Interviewer: The target is endoribonuclease YbeY from the Terrabacteria group, with the sequence: MRVSVTVQVRRPGITARRLQQIVRHVVRRHRSRIGSEIGVALVSDRTIRTLNAVFLHHDFPTDVLAFPAGPRNGPPPAGTGRYGGDIVISVDRARVQARAVGHPVGTEIALLAVHGVLHLLGYNDHRPRQASRMARRQRTLLAEAGIEVAG

The starting minibinder is: MSDKNIKFADKLVDEIAEKFLKSKHFSIVALFIMVEEAVKDVDFDDPDLVDSSLSLQVLKSIFKQAKKNPKHKKRLDPLQDNVKSSNDWNP

Modelled complex:
């Protein structure tokens, strides 16, 4: 599994290598046909607001966007590699959220990355039981990667 | 948007759209990197203009151009339909 990390902001609070390790861990813990490559970008509020406006027609920043590369449960396209999709994280939003919860920004970015990967893997949190299952899964995966999240 | 920025955007749309349409993955991150790299030197004294208007114009134009080909439209429409944000995931 290849994880491509792009850092578009200064002082993101987590190393690209650390983020790659976390994302690979989440993928290995799932027997999914997500593909052999995932892209992760750490960006500003301005950048994610642009993407949110283009793709979701929302004119405000968000903390994470997930861009699946193909059908949720379909086979990957034939050819070179099986691309799983992209995850885009606003470091600006992560800093605000991390301060509000009381943990390091790197912990918040890791949490958002796990959340995004679970969505690429087909997890859903539209209903309360689904959201609780996803949140519990996120906490377990982070703990396995050596990241403690309060609560 | 200034006439200078419009001219620059039109030139970039052609170049970046060609590279994006040749990609096997249609990666949004790769596209975003190409757009941001192409606009990084436009008007150092107005970075908000570059991020809020030029990047948006270039991205919109690239998708409009890509969707002229039905094969590309068929690949791109589900990508837009499947995009998720945290606000959509946890209402």
């Amino acid at each position: 599994m290849r994880v491509s990390v792009t850092v578009q902001v200064r002082r993101p609070g987590i190393t690209a290598r650390r983020l790659q390790q976390i994302v690979r861990h989440v993928v290995r813990r799932h027997r999914s046909r997500i593909g052999s490559e995932i892209g992760v970008a750490l960006v500003s509020d301005r950048t994610i607001r642009t993407l949110n406006a283009v793709f979701l027609h929302h004119d405000f920043p968000t903390d994470v966007l997930a861009f699946p590369a193909g059908p949720r449960n379909g086979p990957p396209p034939a050819g070179t590699g099986r691309y799983g999709g992209d995850i885009v994280i606003s470091v600006d939003r992560a800093r605000v959220q991390a301060r509000a919860v009381g943990h390091p920004v790197g912990t918040e970015i890791a949490l958002l990355a796990v959340h995004g990967v679970l969505h690429l893997l087909g997890y859903n949190d539209h209903r309360p039981r689904q959201a609780s299952r996803m949140a519990r899964r996120q906490r377990t995966l982070l703990a396995e990667a050596g990241i403690e999240v309060a609560g | 948007m200034s006439d200078k920025n419009i001219k620059f955007a039109d030139k970039l749309v052609d170049e970046i759209a060609e590279k994006f349409l040749k990609s096997k993955h249609f990666s949004i991150v790769a596209l975003f990197i190409m757009v941001e790299e192409a606009v990084k030197d436009v008007d150092f004294d107005d970075p908000d203009l570059v991020d809020s208007s030029l990047s948006l114009q270039v991205l919109k134009s690239i998708f409009k151009q890509a969707k002229k080909n039905p094969k590309h439209k068929k690949r791109l429409d589900p990508l837009q339909d499947n995009v998720k944000s945290s606000n959509d995931w946890n209402p």

Designer: Every structure and every effect on binding here is computed, not measured.

Interviewer: The first mutant has arginine in place of Lys84, a residue in the binder's tail that makes a backbone hydrogen bond with target Ala66 and lies near target Arg72. Does that weaken binding?

Designer: No, predicted binding looks unaffected, so the start remains the parent sequence. Arg84 rests against target His119 and keeps the backbone bond, which probably matters more than the side chain.

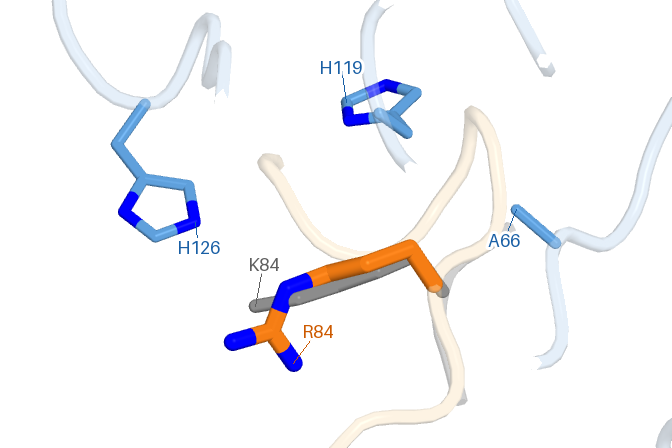
Arginine (orange) in place of binder Lys84 (gray), with target Ala66, His119 and His126 (blue). Only one of the repeated predictions is pictured each time, with dashes for its possible hydrogen bonds; the text counts only contacts that most of the models share.

Interviewer: Binder Asp48, in the third helix, has no stable target contact. Is a mutant with histidine in its place going to bind worse?

Designer: No, about equally in the prediction, and it isn't kept. His48 finds no partner either, which may explain the indifference.

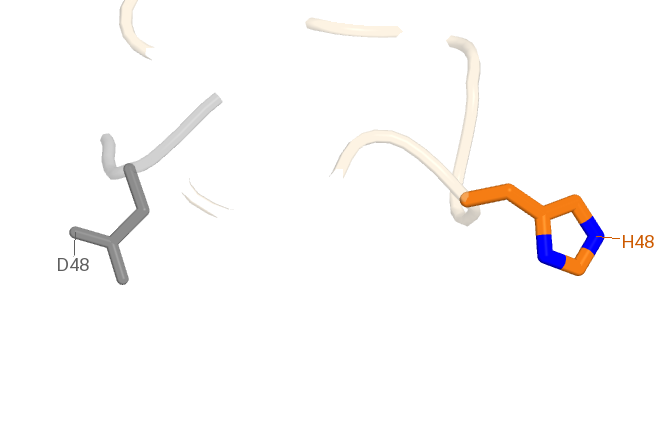
Histidine in place of binder Asp48, with the old binder overlaid on the new pose.

Interviewer: Suppose asparagine were in place of His25, a binder loop residue lying against target Tyr83. Would this be a poorer binder?

Designer: No, a better one by prediction, and it becomes the parent sequence. Asn25 still touches Tyr83 and also meets target Thr80, hydrogen bonding to its backbone. The small amide plausibly helps anchor the loop.

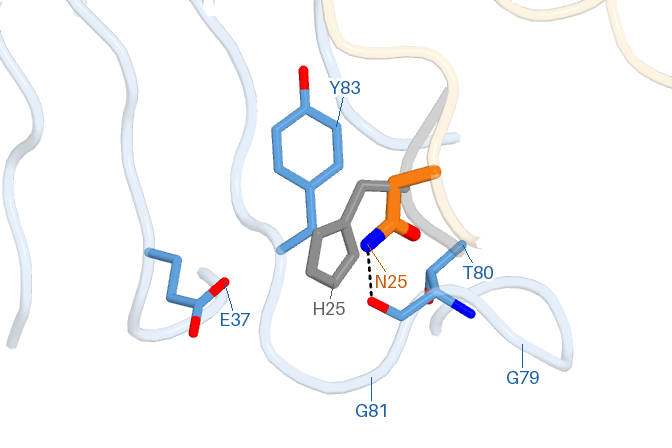
Asparagine in place of binder His25, near target Thr80 and Tyr83.

Interviewer: Next, the binder has leucine in place of Glu36, isoleucine in place of Leu59, glutamate in place of Val83 and arginine in place of Asp88. Glu36 hydrogen bonds to target Thr6, Leu59 touches target Phe55, Val83 nestles against target Phe55, Leu56 and Phe67, and Asp88 only grazes the surface. Does this weaken binding?

Designer: Yes, predicted binding falls sharply, and no reliable bound arrangement emerges. Putting a charge into Val83's hydrophobic patch is a likely cause, though the substitutions can't be separated.

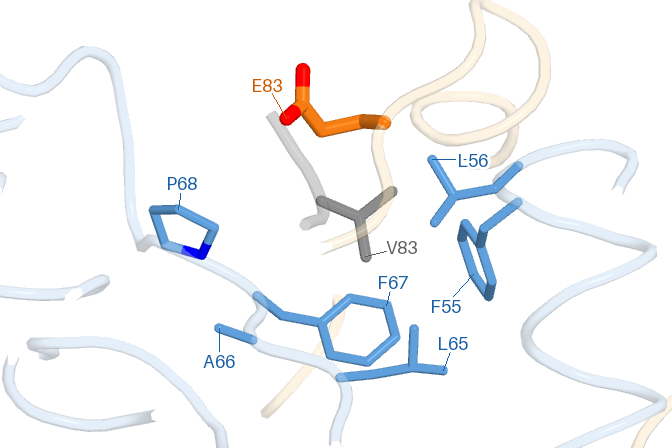
Glutamate in place of binder Val83, overlaid on the earlier pose beside target Phe55, Leu56 and Phe67.

Interviewer: Binder Asp51, in the third helix, has no lasting contact in this parent sequence. Will histidine in its place make binding worse?

Designer: Yes, it is predicted to. His51 also lacks a steady partner, and distant binder Asn87 leaves target Phe60. The local contacts don't explain the result.

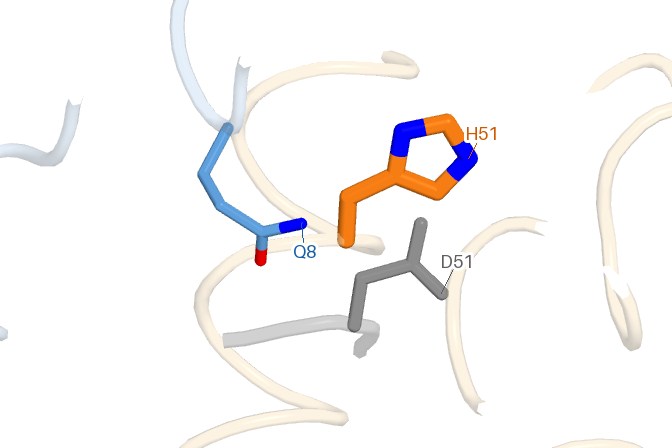
Histidine in place of binder Asp51, near target Gln8.

Interviewer: Suppose aspartate were in place of Ser27, a binder loop residue that touches target Tyr83 and hydrogen bonds to target Asp86. Would the binder be poorer?

Designer: Yes, far poorer in the prediction, with no dependable pose. A hydroxyl can donate a hydrogen bond to Asp86, whereas another carboxylate would probably repel it.

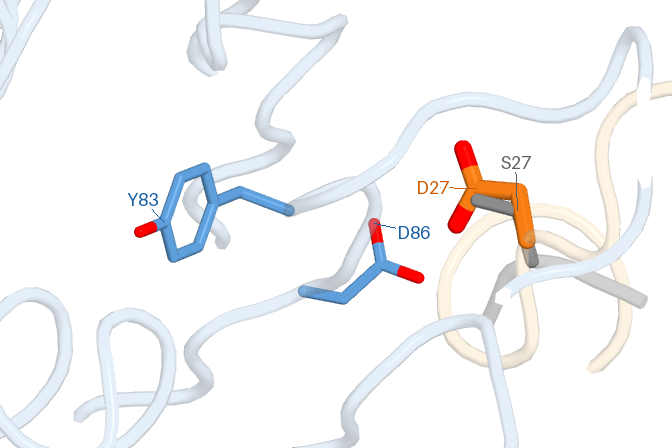
Aspartate in place of binder Ser27, with target Tyr83 and Asp86.

Interviewer: In the binder's tail, Trp89 lies against target Val64, Ala66, His115 and His119. Does serine in its place weaken binding?

Designer: Yes, modelled binding drops. Ser89 holds none of those contacts, presumably because it is too small to cover the surface that the indole ring spans.

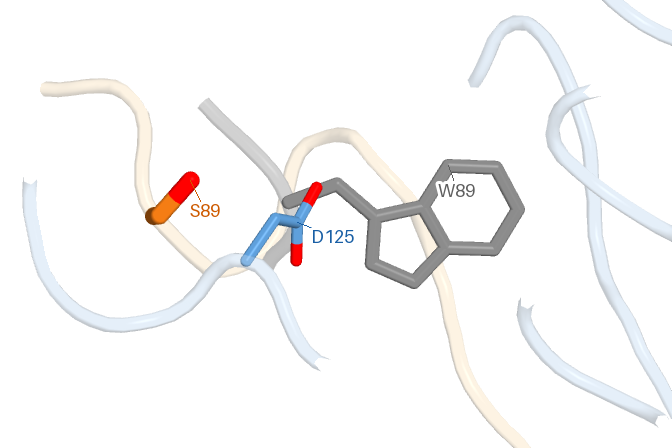
Serine in place of binder Trp89, near target Asp125, with the old binder overlaid on the new pose.

Interviewer: Now the binder takes leucine in place of Phe63, isoleucine in place of Lys84, phenylalanine in place of Asn87 and glutamate in place of Asp88. Phe63 touches target Val54 and Phe55, Lys84 pairs with target Ala66, Asn87 meets target Phe60, and Asp88 is peripheral. Will this mutant bind worse?

Designer: Yes, worse as computed. The pose shifts, Leu63 loses Val54 and Phe87 loses Phe60, while Ile84 keeps the backbone bond. Either loss could contribute, but neither is isolated.

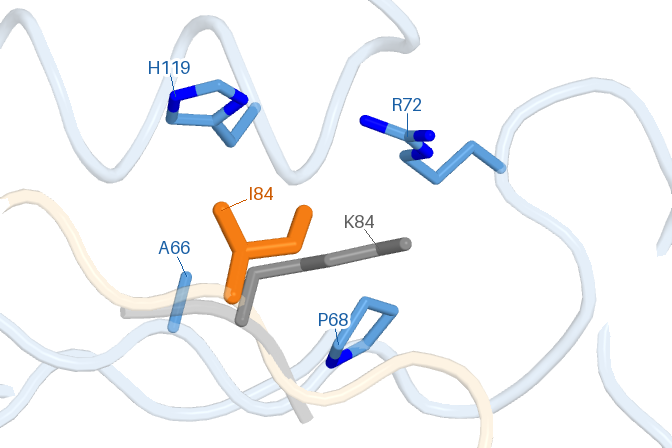
Isoleucine in place of binder Lys84, with target Ala66, Pro68, Arg72 and His119.

Interviewer: Suppose the binder had leucine in place of Val29 and arginine in place of Trp89. Val29, in the second helix, fits against target Gly39, Val40, Ala41 and Asp86, and Trp89 covers the patch around target Val64. Would it be a poorer binder?

Designer: Yes, a much poorer one is predicted. Leu29 gives up Val40 and Ala41 and reaches target Ser4, while Arg89 merely brushes target Gln97. Disturbing two separate sites may explain the size of the drop.

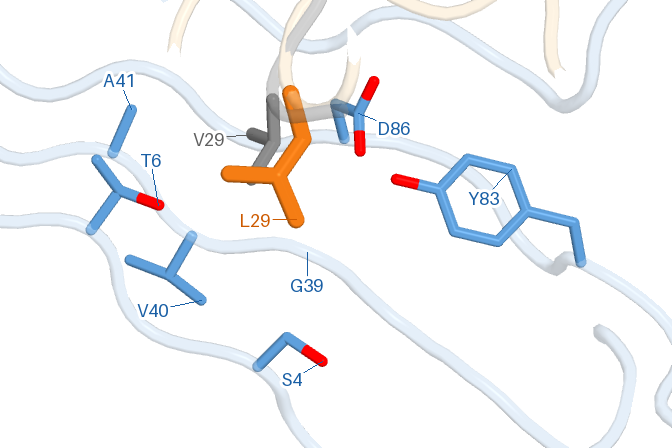
Leucine in place of binder Val29, among target Ser4, Gly39, Val40, Ala41 and Asp86.

Interviewer: Does serine in place of binder Lys84, the backbone partner of target Ala66, weaken binding?

Designer: No, computed binding is about the same, and the parent sequence stays. Ser84 retains the bond, as arginine does, which again suggests that this position works through its main chain.

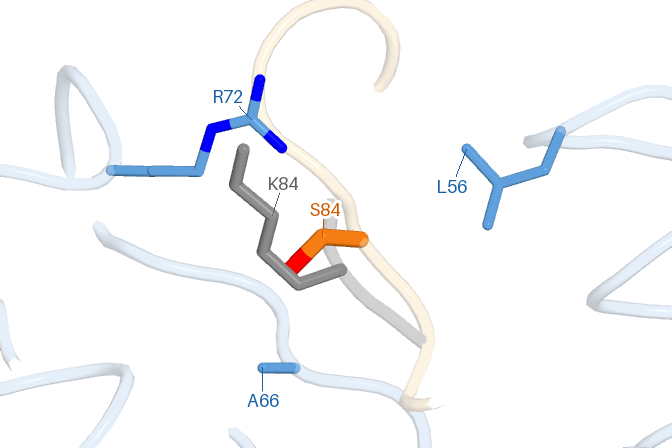
Serine in place of binder Lys84, with target Leu56, Ala66 and Arg72.

Interviewer: Is serine in place of binder Val29, which sits on the target strand from Gly39 to Ala41, going to make binding worse?

Designer: Yes, far worse in the prediction. Ser29 adds a hydrogen bond to target Asp86 but loses the strand packing, and binder Ser27 loses its own bond to Asp86. A new polar contact apparently can't replace valine's snug fit.

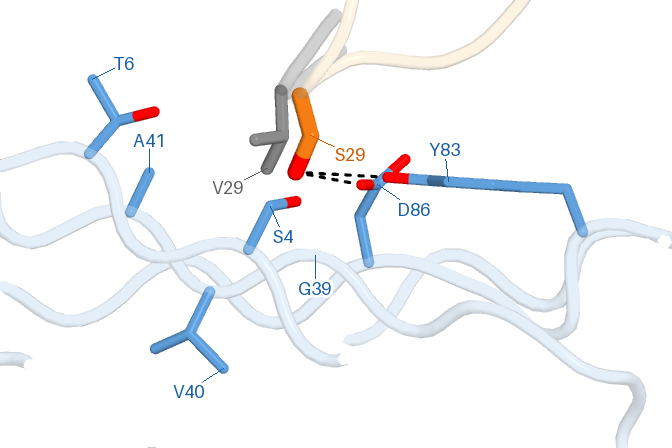
Serine in place of binder Val29, beside target Gly39, Val40, Ala41 and Asp86.

Interviewer: Suppose serine were in place of Asn87, the binder tail residue resting on target Phe60. Would binding be poorer?

Designer: Yes, it is expected to be. Ser87 only skims target His58 and Thr62, and binder Val29 loses part of its packing. Serine may be too short to reach Phe60, though the larger phenylalanine misses it too, so shape probably matters.

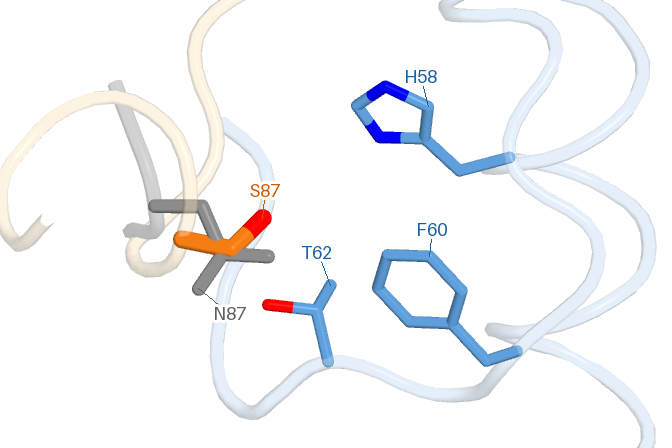
Serine in place of binder Asn87, with target His58, Phe60 and Thr62.

Interviewer: Consider a binder with glutamine in place of Ile28, tyrosine in place of Val29, tryptophan in place of Lys84 and lysine in place of Ser85. Ile28 touches target Phe55 and Phe67, Val29 the strand around target Val40, Lys84 target Ala66, and Ser85 target Thr62. Does this weaken binding?

Designer: Yes, predicted binding weakens. The pose shifts, and although the larger side chains find new partners, binder positions 28 and 29 both lose their backbone hydrogen bonds to target Asp86. Tyrosine's bulk may displace the helix, but no single substitution can be blamed.

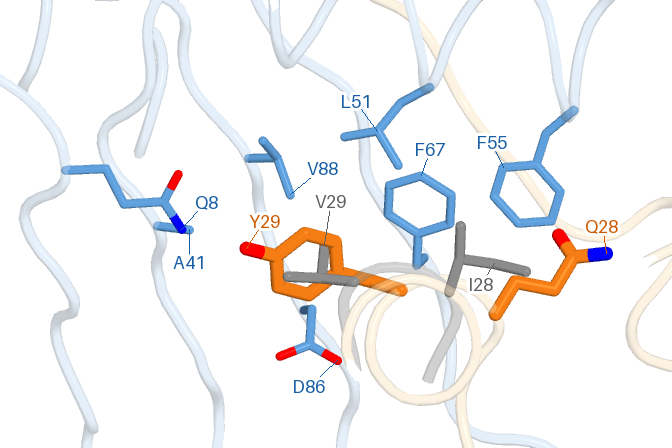
Tyrosine in place of binder Val29 and glutamine in place of Ile28, near target Phe55, Phe67 and Asp86, with the old binder overlaid on the new pose.

Interviewer: Binder Glu36 hydrogen bonds to target Thr6, and binder Ser86 to target Thr62, Asp63 and Val64. With tyrosine in place of Glu36 and valine in place of Ser86, will the mutant bind worse?

Designer: Yes, worse as modelled. It adopts a different pose, with Tyr36 against target Arg46, Thr47 and Thr50, and Val86 without a stable partner. Losing serine's hydroxyl may loosen the tail, though tyrosine could also drive the move.

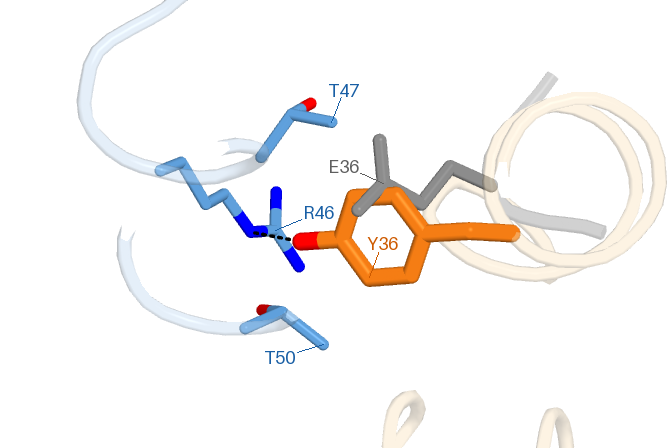
Tyrosine in place of binder Glu36, near target Arg46, Thr47 and Thr50, with the old binder overlaid on the new pose.

Interviewer: Suppose glutamate were in place of binder Asp48, which just grazes target Arg10 in this parent sequence. Would the binder be poorer?

Designer: Yes, poorer by prediction. Glu48 makes no lasting contact, the pose shifts, and binder Val29 slips off target Gly39 and Val40. The contacts don't reveal why so mild a change matters where histidine is tolerated.

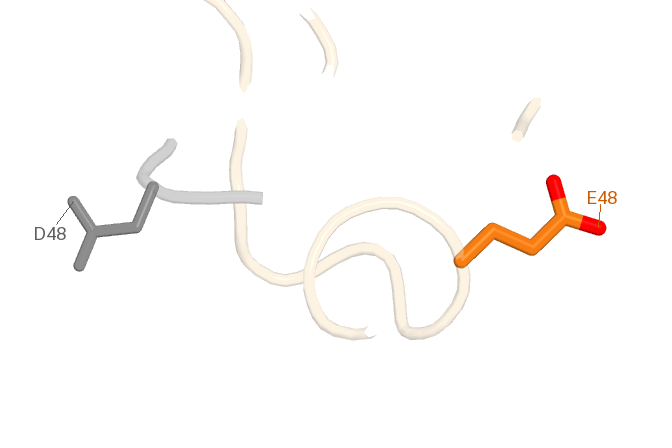
Glutamate in place of binder Asp48, with the old binder overlaid on the new pose.

Interviewer: In the binder's third helix, take histidine in place of Asp51 and leucine in place of Ser55. Asp51 has no steady partner, and Ser55 hardly reaches target Gln8. Does the pair weaken binding?

Designer: No, it greatly strengthens predicted binding, and this becomes the parent sequence. Leu55 settles on target Leu51, as does binder Ile28, while binder Phe32 gains target Val43 and Thr47. His51 has no steady contact and is unfavorable alone, so the leucine appears responsible, probably by extending the hydrophobic interface.

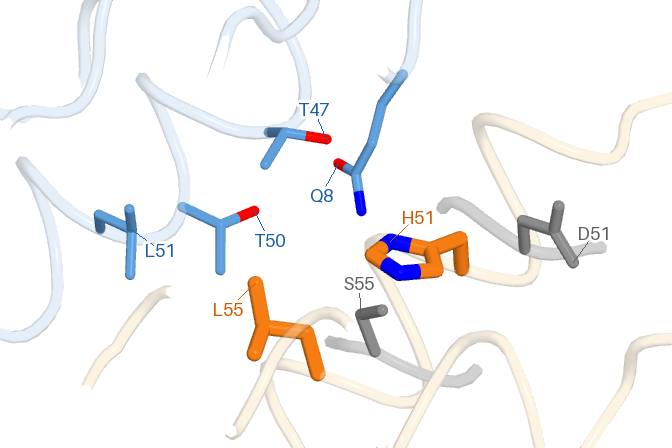
Leucine in place of binder Ser55 and histidine in place of Asp51, with target Gln8, Thr47, Thr50 and Leu51.

Interviewer: Now the binder has histidine in place of Asn25, glutamate in place of Ile33, glutamate in place of Pro78 and lysine in place of Asp81. Asn25 touches target Tyr83, Ile33 brushes target Thr6, and the other two, in the fourth helix, have no stable contact. Will it bind worse?

Designer: No, it is predicted to bind better, and all four are kept. His25 stays on Tyr83, the glutamates only skim the target, and Lys81 has no steady partner, so the contacts don't explain the gain. Removing proline might steady the helix, but nothing isolates that, or shows that restoring His25 helps.

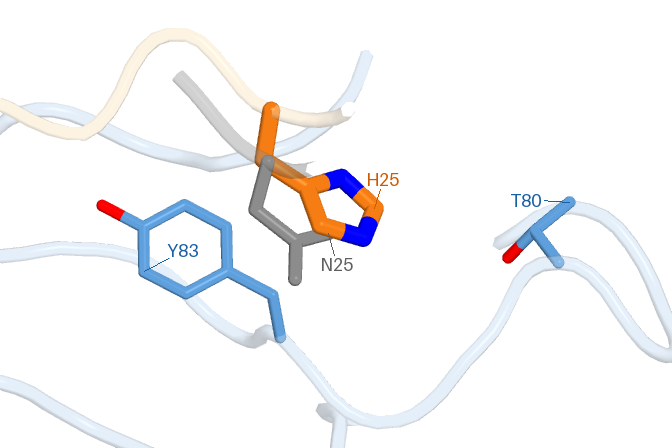
Histidine in place of binder Asn25, with target Thr80 and Tyr83.

Interviewer: Which design comes out best overall?

Designer: That last mutant, predicted to bind far better than the start. It carries Glu33, His51, Leu55, Glu78 and Lys81, with position 25 back at histidine: MSDKNIKFADKLVDEIAEKFLKSKHFSIVALFEMVEEAVKDVDFDDPDLVHSSLLLQVLKSIFKQAKKNPKHKKRLDELQKNVKSSNDWNP

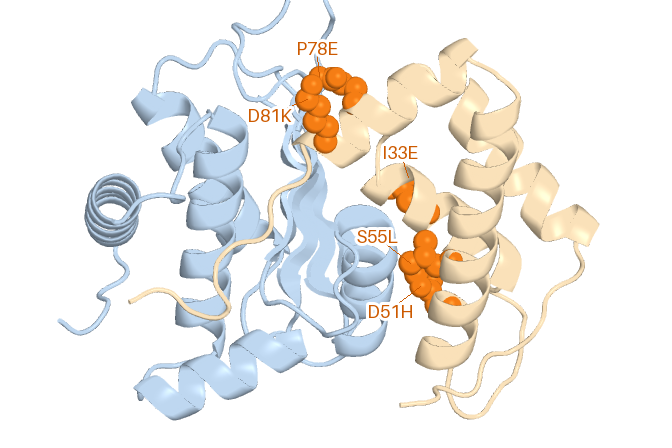
The final complex, with the target pale blue, the binder pale orange and side chains that differ from the start as orange spheres.

Interviewer: So what does this target want from a binder?

Designer: The predictions favor hydrophobic cover over target Leu51, Val54, Phe55, Leu56 and Phe67, supplied by binder Ile28, Phe32, Leu59, Phe63, Leu79 and Val83. They also favor leucine over serine at binder position 55, although its contact with Leu51 isn't seen in the final complex.

Around target Asp86, they favor a hydrogen bond donor at binder position 27, backbone bonds from positions 28 and 29, and a compact, nonpolar valine at 29. In the binder's tail, position 84 accepts varied side chains while its backbone pairs with target Ala66, and Ser86 offers a hydroxyl to target Asp63. Binder Asn87 and Trp89 each fare better than serine, though neither holds a steady contact in the final complex.

The predictions argue against an acid at binder position 27, serine at 29 and glutamate at 48. Less certainly, because the evidence comes from combined substitutions, they also disfavor extra bulk at 29 and a charge at 83.